Our target is the protein FAM136A, from Tetrapoda: MAEEQQNRLQNAIDTMVKSLERDNIRKMQGKMFRCSAQCCEDNGASMQQVHHCIERCHTPLAQAQSLVTNELERFQNRLARCTMHCNDKAKDSFDSGSKEAQVKAQLEGCVIKCAEEHMNLIPSMTKKLKDALAQADK

We start from this 70-residue minibinder: MSLEEALGDAYEFLIKIFRTNEKAREKFLKAASRAEAGGGSSPEEIRREMREIEREFEEEIERYRRAYRA

Predicted starting complex, target first:
């Protein structure tokens, strides 16, 4: 039960990550390579201008790194807080005299709910990230 | 597997991808700096070096992609 929901969440995260890499990050990488190569083909540019040109070519990917890592870190922290709350509730039930089997069932149900709620956020998080990455790529 | 582990693999994969981009930038800048220092590189040698950098990092990214949950 909980293992099944954990696998579903993992698959949803994998789908999002593969989509972001394939559709956005990989294309930005290709642009960065082509942009950097063009910097070296400008016969009139000084080497200082070439260095500045290359730095400018990398800016969209540096922005993408910040956007993606910040959003994933925020998602991870929310999920961790949700599961910590489940453990706290299970401990309270155990300390109040609930049977071990009942406490374990309560904990499992709580964790399943955490996984479901966070899995439901992934479509909107994917859209938010794709929109932000497209903007950074301009 | 814990819920945190599911995110850890995804996070690690993306960090590796982004770190590869940082390494590529450093190599491009080093190539430009060697030409500035009077290395005497021809335009053809510079273009060859840029293609080699691109190939190297595309291969590295492909290795990460293959290792990340197929």
């Amino acid at each position: 039960m909980a293992e099944e929901q954990q696998n579903r969440l993992q698959n949803a995260i994998d789908t999002m990550v593969k989509s972001l890499e394939r559709d956005n990050i990989r294309k930005m990488q290709g642009k960065m390579f082509r942009c950097s190569a063009q910097c070296c083909e400008d016969n009139g540019a000084s080497m200082q201008q070439v260095h500045h040109c290359i730095e400018r070519c990398h800016t969209p990917l540096a922005q993408a790194q910040s956007l993606v890592t910040n959003e994933l870190e925020r998602f991870q922290n929310r999920l961790a807080r949700c599961t910590m709350h489940c453990n706290d509730k299970a401990k309270d039930s155990f300390d109040s005299g609930s049977k071990e089997a009942q406490v374990k069932a309560q904990l499992e149900g709580c964790v399943i709910k955490c996984a479901e709620e966070h899995m439901n956020l992934i479509p909107s998080m994917t859209k938010k990230l794709k929109d932000a990455l497209a903007q950074a790529d301009k | 597997m814990s819920l945190e582990e599911a995110l850890g693999d995804a996070y690690e994969f993306l960090i590796k991808i982004f770190r590869t981009n940082e390494k590529a930038r450093e190599k491009f800048l080093k190539a430009a700096s060697r030409a500035e220092a009077g290395g005497g590189s021809s335009p053809e040698e510079i273009r060859r070096e840029m293609r080699e950098i691109e190939r190297e990092f595309e291969e590295e990214i492909e290795r990460y992609r293959r290792a990340y949950r197929a």

The site is a long, helical surface. On the target, Ile13, Val17, Leu72 and Phe75 offer nonpolar surface at one end, and Met32, Phe33, Cys40 and Ile54 at the other, with charged residues such as Asp14, Glu21 and Glu55 alongside. Every structure here, and every gain, loss or tie, is a computational estimate rather than a measurement.

## Candidate 1: R65Y

The binder's Arg65 forms a salt bridge with target Glu21, while lying near the like-charged target Arg26. We change it to tyrosine, and what follows is a predicted impairment of binding. The ring rests against target Lys18 and Glu21, but the salt bridge is gone, and its loss probably outweighs any relief from repulsion. We keep the starting design.

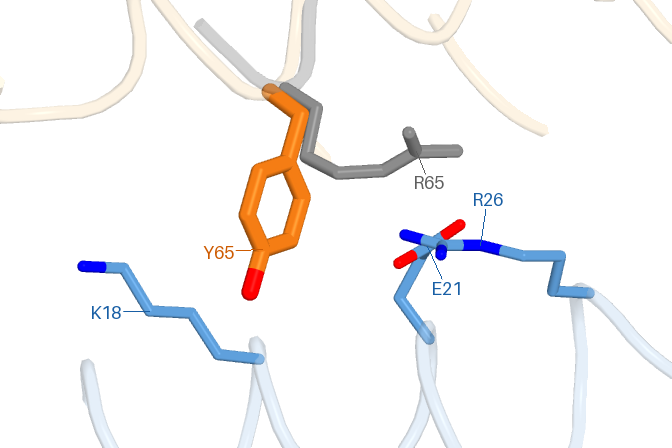
R65Y beside target Lys18, Glu21 and Arg26, with the old side chain gray, the new one orange and target residues blue. Throughout, dashed lines are the polar contacts of just the one model drawn; the text follows the consensus of the predictions, so the two can differ.

## Candidate 2: A24G, R47Q, F57D

The binder's Ala24 sits against target Phe33, its Phe57 grazes that ring, and its Arg47 brushes target Glu41. Together, the replacements seem unfavorable to predicted binding, and we drop them. Gln47 hydrogen-bonds to target Glu41 and the Ala37 backbone, but Gly24 loses its contact and Asp57 puts a charge against Phe33. Poorer nonpolar cover for that ring may be the cost.

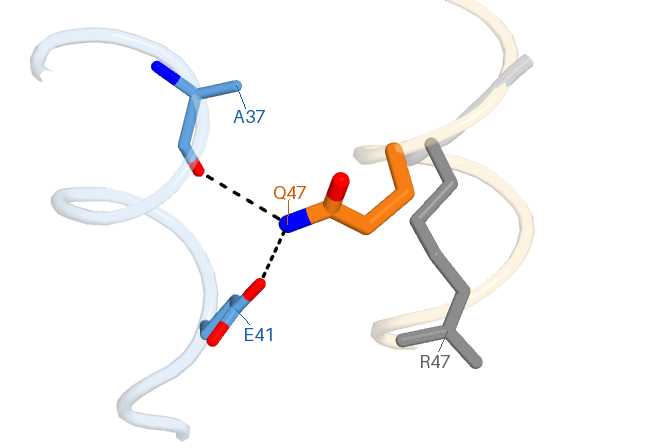
R47Q with target Ala37 and Glu41.

## Candidate 3: F13Q, F57Y, R69G

The binder's Phe13 lies against target Val17 and Glu21, Phe57 skims target Phe33, and Arg69 pairs with target Asp14. With these replacements, the modelled complex seems far more loosely bound, so none stays. Tyr57 hydrogen-bonds to target Gln29, but Gln13 and Gly69 make no lasting contact, and binder Tyr68 loses its hold on target Asp14 and Val17. That whole patch appears weakened.

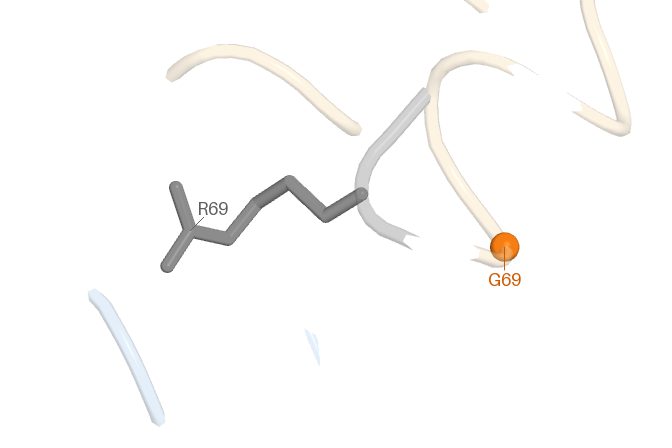
R69G, with the old binder laid onto the new pose and no target residue close enough to draw.

## Candidate 4: S2N, R25Y, Y68H

The binder's Ser2 grazes target Gln6, Arg25 forms a salt bridge with target Glu55, and Tyr68 hydrogen-bonds to target Asp14 while covering Val17 and Lys18. Following the replacements, predicted binding is greatly reduced, and we discard them. Asn2 changes little, Tyr25 leans on target Ile54 and His58, and His68 keeps only a backbone hydrogen bond with target Lys18. Losing partners for both acids is a plausible cause.

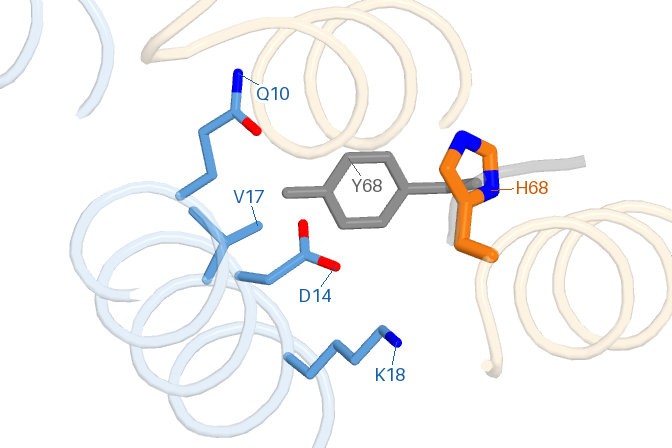
Y68H with target Gln10, Asp14, Val17 and Lys18.

## Candidate 5: S2T

Now binder Ser2, at the fringe of target Gln6, changes alone. The prediction is no net effect on binding. Threonine is just as peripheral, so its extra methyl probably has little to do. Serine stays.

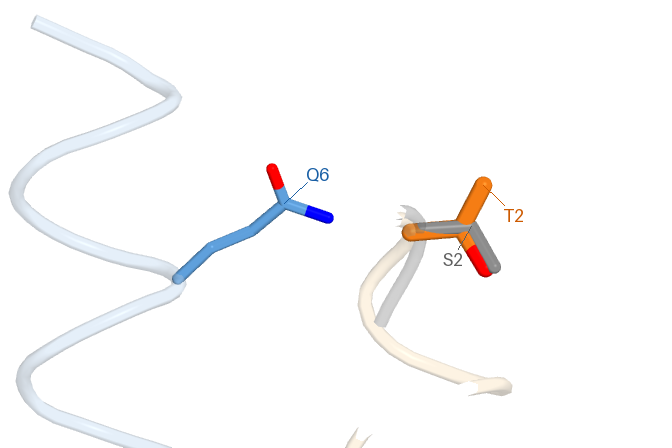
S2T near target Gln6.

## Candidate 6: E22D

The binder's Glu22 hydrogen-bonds to target Gln65. Shortening it to aspartate seems inconsequential for predicted binding. Asp22 hardly reaches Gln65, which suggests the bond is worth little. We retain glutamate.

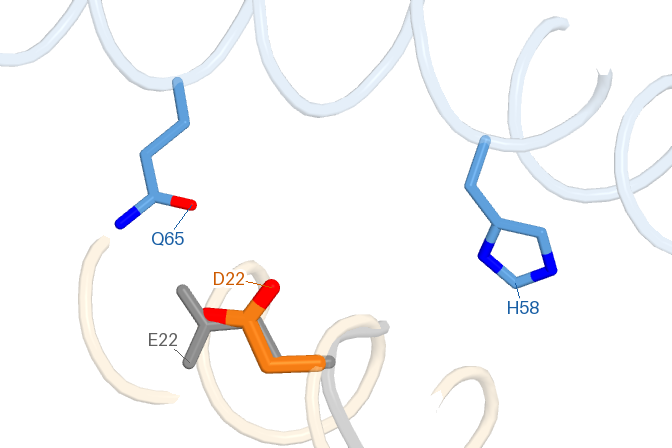
E22D with target His58 and Gln65.

## Candidate 7: A6H

The binder's Ala6 rests against target Gln10. With histidine there, the modelled complex seems about as tightly bound. His6 hydrogen-bonds to target Asp14 and the Gln10 backbone, but such bonds may only repay the cost of displacing water. Alanine remains.

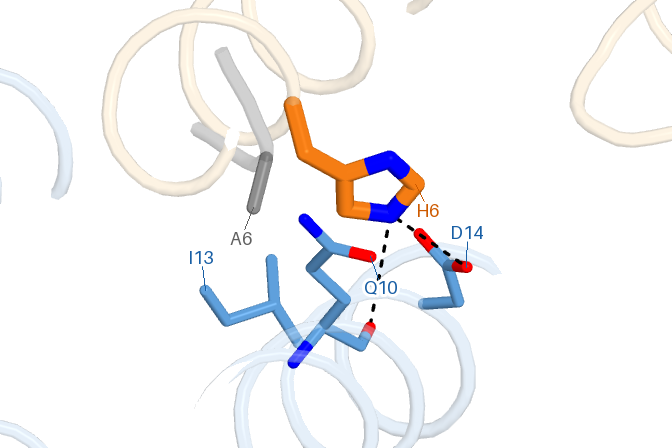
A6H with target Gln10, Ile13 and Asp14.

## Candidate 8: A6H, A32P, R65K

Again we replace binder Ala6, by target Gln10, and Arg65, paired with target Glu21. We add Ala32, which skims target Met47, Val50 and Ile54. Following these changes, computed binding is reduced, and we set them aside. His6 repeats its hydrogen bonds, Lys65 keeps the salt bridge, and Pro32 meets target Met47 and Val50. Proline is a suspect because it disrupts helical hydrogen bonding, though it is not tested alone.

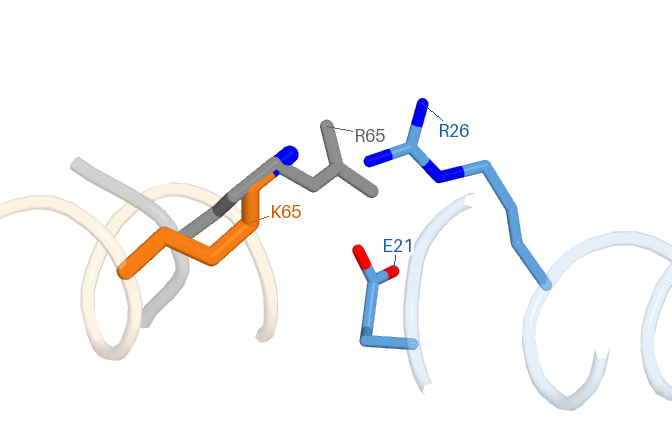
R65K with target Glu21 and Arg26.

## Candidate 9: F18L

The binder's Phe18 nestles among target Ile25, Ala64, Gln65 and Val68. We substitute leucine, and the predicted result is impaired binding. Leu18 keeps most of these neighbors but misses Ala64, so the broader ring probably fills the space better. Phenylalanine stays.

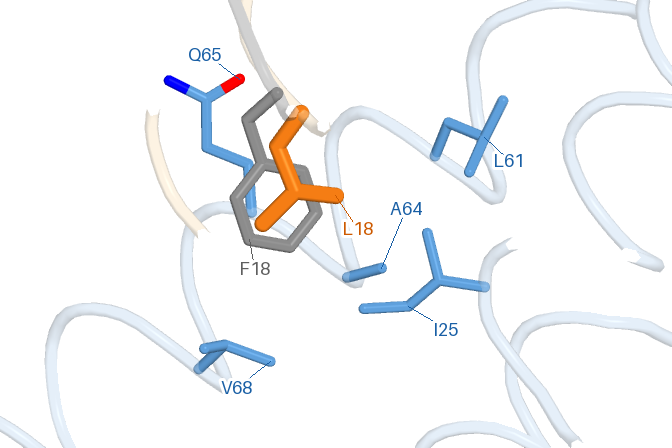
F18L with target Ile25, Leu61, Ala64, Gln65 and Val68.

## Candidate 10: L7Y, F28L, P43K

The binder's Leu7 touches target Ile13, Phe75 and Gln76. Its Phe28 meets target Met32, Phe33, Ser36 and Ile54, while Pro43 has no regular partner. These replacements seem strongly favorable to predicted binding, and all go into the best design so far.

Tyr7 spans target Ile13, Leu72 and Phe75, a nonpolar patch suited to a ring. Leu28 retains target Met32 and Phe33, and Lys43 hydrogen-bonds to target Asn43. Gains at both ends of the site may contribute, but we cannot apportion the credit.

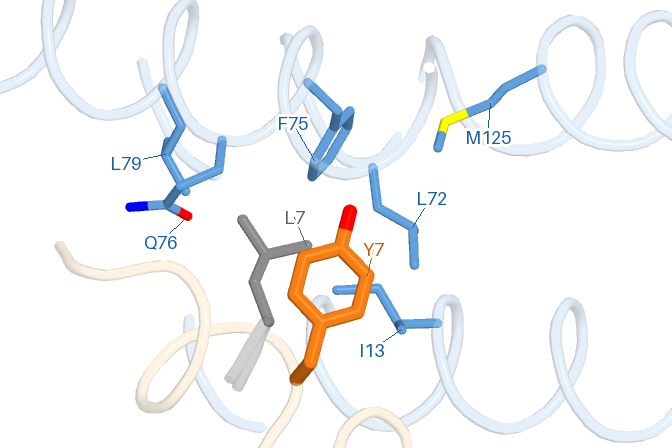
L7Y with target Ile13, Leu72, Phe75, Gln76 and Leu79.

## Candidate 11: L29H, R65E, Y68H

The binder's Leu29 lies against target His51 and Ile54, while Arg65 and Tyr68 engage target Glu21 and Asp14, respectively. With these replacements, the modelled complex seems much more loosely bound, and we keep none. His29 hydrogen-bonds to target His51 and Glu55, and His68 to target Gln10, but both acids lose their original partners. Glu65 may also be repelled by Glu21.

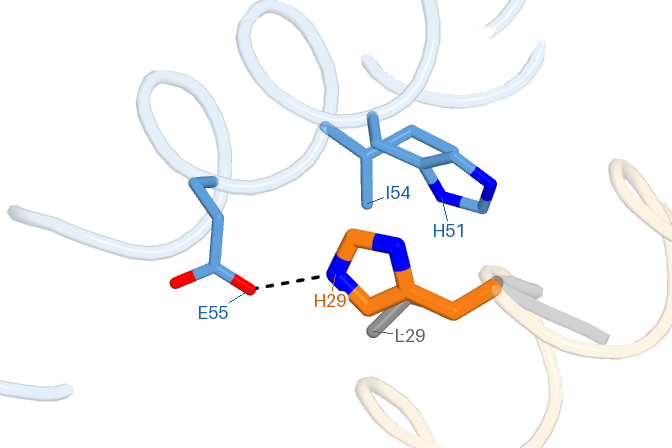
L29H with target His51, Ile54 and Glu55.

## Candidate 12: E54M

The binder's Glu54 rests against target Phe33. Following its replacement by methionine, predicted binding is sharply reduced, so glutamate stays. Met54 still touches Phe33, while binder Leu28 and Ile46 lose target Met32 and Cys40, respectively. The helices may shift, but the contacts do not really explain so large a drop.

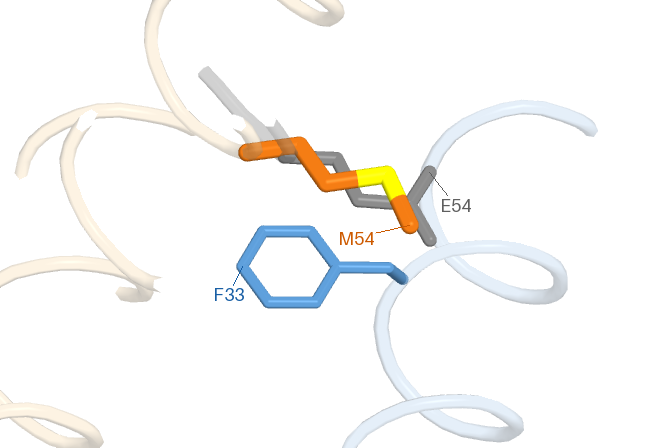
E54M against target Phe33.

## Candidate 13: R65G

We return to binder Arg65, the partner of target Glu21, and change it to glycine. What follows is a severe predicted impairment. Gly65 makes no lasting contact. Losing the salt bridge probably hurts, and glycine may also loosen the helix. We keep arginine.

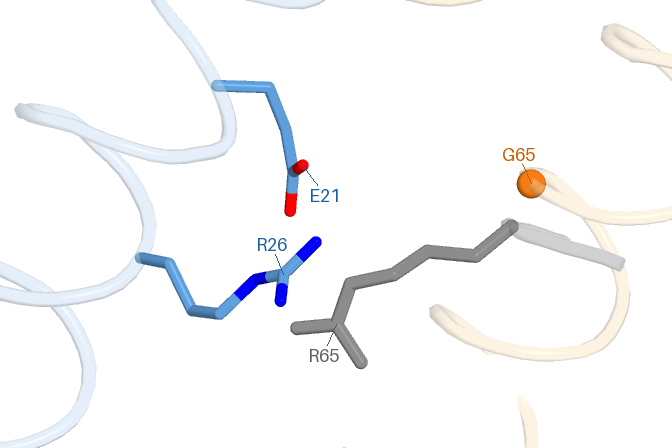
R65G with target Glu21 and Arg26.

## Candidate 14: R25K, R65E, Y68F

The binder's Arg25, Arg65 and Tyr68 bond to target Glu55, Glu21 and Asp14, in that order. This combination seems highly unfavorable to predicted binding, and we leave it behind. Lys25 touches target His58 without a salt bridge, Glu65 only grazes target Lys18, and Phe68 lacks the hydroxyl to bond with Asp14. Each acid loses its bond, which likely explains the drop collectively.

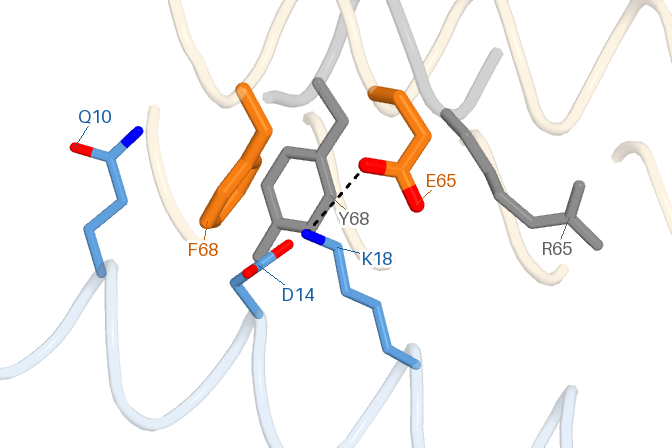
Y68F and R65E with target Gln10, Asp14 and Lys18, the old binder laid onto the new pose.

## Candidate 15: A6F

In the best design so far, Ala6 only brushes target Gln10, Ile13, Gln76 and Leu79. With phenylalanine there, the modelled complex seems more tightly bound, and we carry A6F forward. The ring settles against target Phe75, Gln76 and Leu79. It probably buries nonpolar surface, where histidine, in the earlier design, found polar partners for no gain.

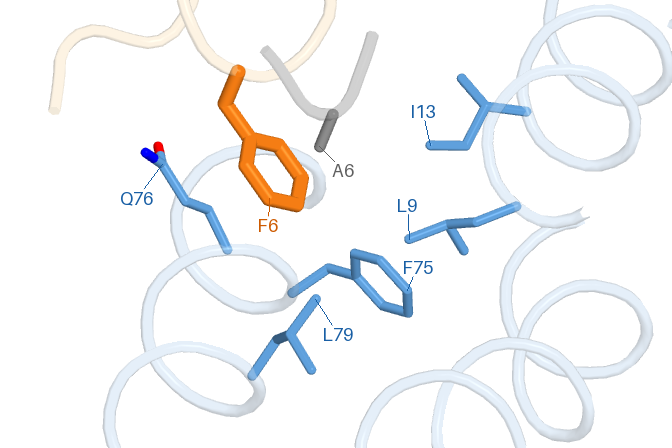
A6F with target Leu9, Ile13, Phe75, Gln76 and Leu79.

## Candidate 16: E22R

The binder's Glu22 now just skims target His58. Following the charge reversal, predicted binding is essentially unaltered. Arg22 hydrogen-bonds to target Gln65, again suggesting that this bond matters little. Glutamate remains.

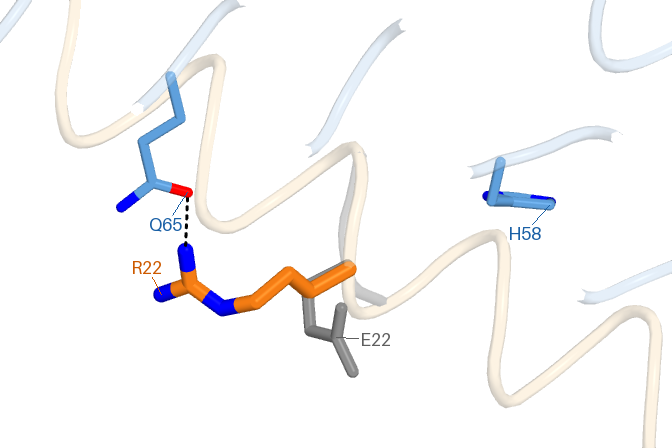
E22R with target His58 and Gln65.

## Candidate 17: S42T

The binder's Ser42 sits in a loop, without a regular target partner. We substitute threonine, and the prediction shows no net effect. Thr42 also stays clear of the target, which probably explains the tie. We keep serine.

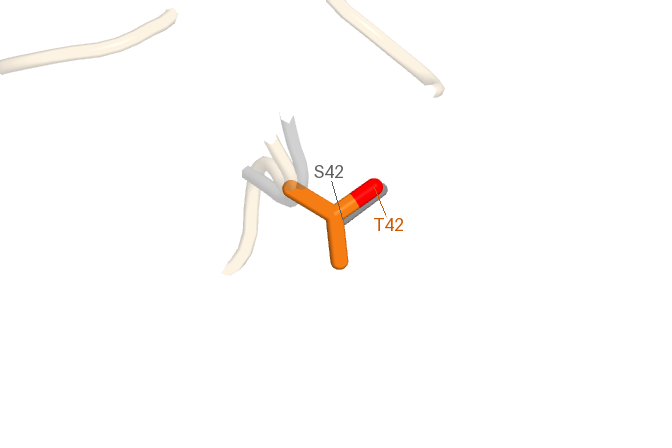
S42T, with no target residue close enough to draw.

## Candidate 18: R65K

Binder Arg65, still paired with target Glu21, now becomes lysine on its own. This seems inconsequential for predicted binding, and arginine stays. Lys65 preserves the salt bridge that tyrosine, glycine and glutamate all lose, so positive charge appears to be what counts. That also sharpens our suspicion of the proline in candidate 8.

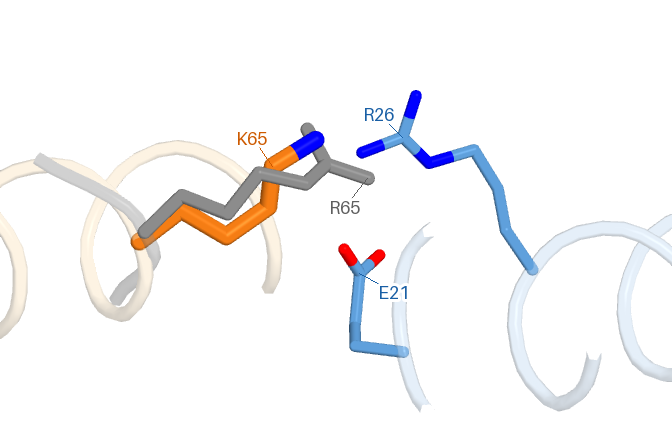
R65K with target Glu21 and Arg26.

## Candidate 19: Y11W, N21S, I61M

The binder's Tyr11 touches target Leu72, Asn21 hydrogen-bonds to target Gln29 and touches Leu61, and Ile61 grazes target Glu21 and Gln29. With these replacements, the modelled complex seems about as tightly bound, so we do not adopt them. Trp11 covers target Thr69 and Leu72, Ser21 keeps the hydrogen bond, and Met61 remains marginal. The main roles seem preserved, though opposing effects could cancel.

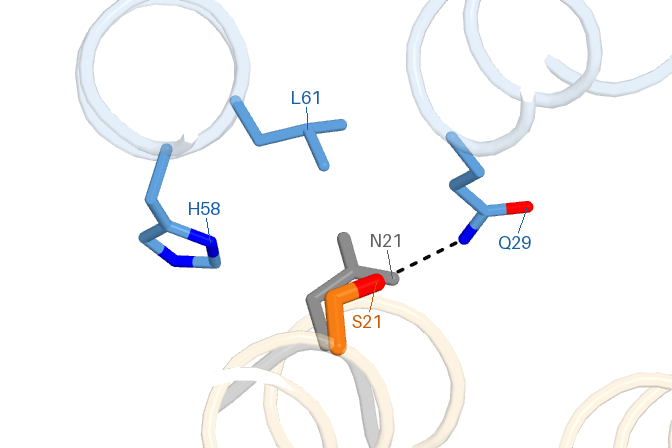
N21S with target Gln29, His58 and Leu61.

## What the target wants

The best design overall is candidate 15, carrying A6F, L7Y, F28L and P43K. It is predicted to bind far better than the start, with a confidently modelled interface.

Here is its sequence: MSLEEFYGDAYEFLIKIFRTNEKAREKLLKAASRAEAGGGSSKEEIRREMREIEREFEEEIERYRRAYRA

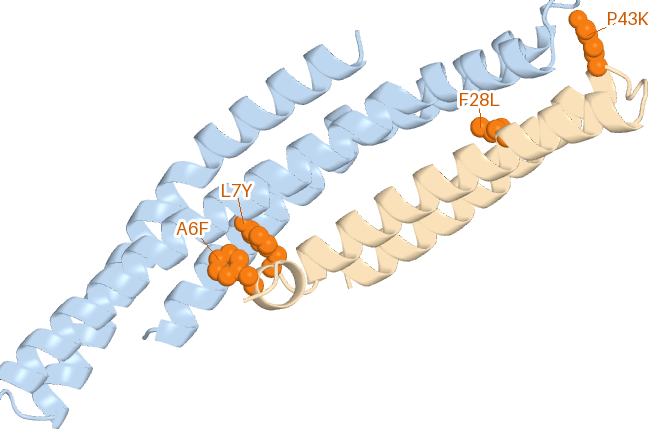
The final complex, with the target pale blue, the binder pale orange and side chains that differ from the start as orange spheres.

The predictions favor aromatic side chains at binder positions 6 and 7, covering the target's Ile13, Leu72, Phe75 and Leu79, and phenylalanine over leucine at 18, near target Val68. Binder Phe13 covers target Val17, while Ala24, Leu28 and Phe57 surround target Phe33, and Lys43 reaches target Asn43. Of these, only positions 6 and 18 are tested alone.

They also favor partners for the target's acids. The clearest case is arginine or lysine at binder position 65, facing Glu21. Binder Arg25 for target Glu55 and Tyr68 for target Asp14 look valuable too, on evidence from combined replacements.

Binder positions 2, 22 and 42 tolerate the changes tried, and an extra hydrogen bond alone need not help. The predictions argue against removing the charge at 65, against methionine for binder Glu54 and, less certainly, against glycine or proline within the contacting helices.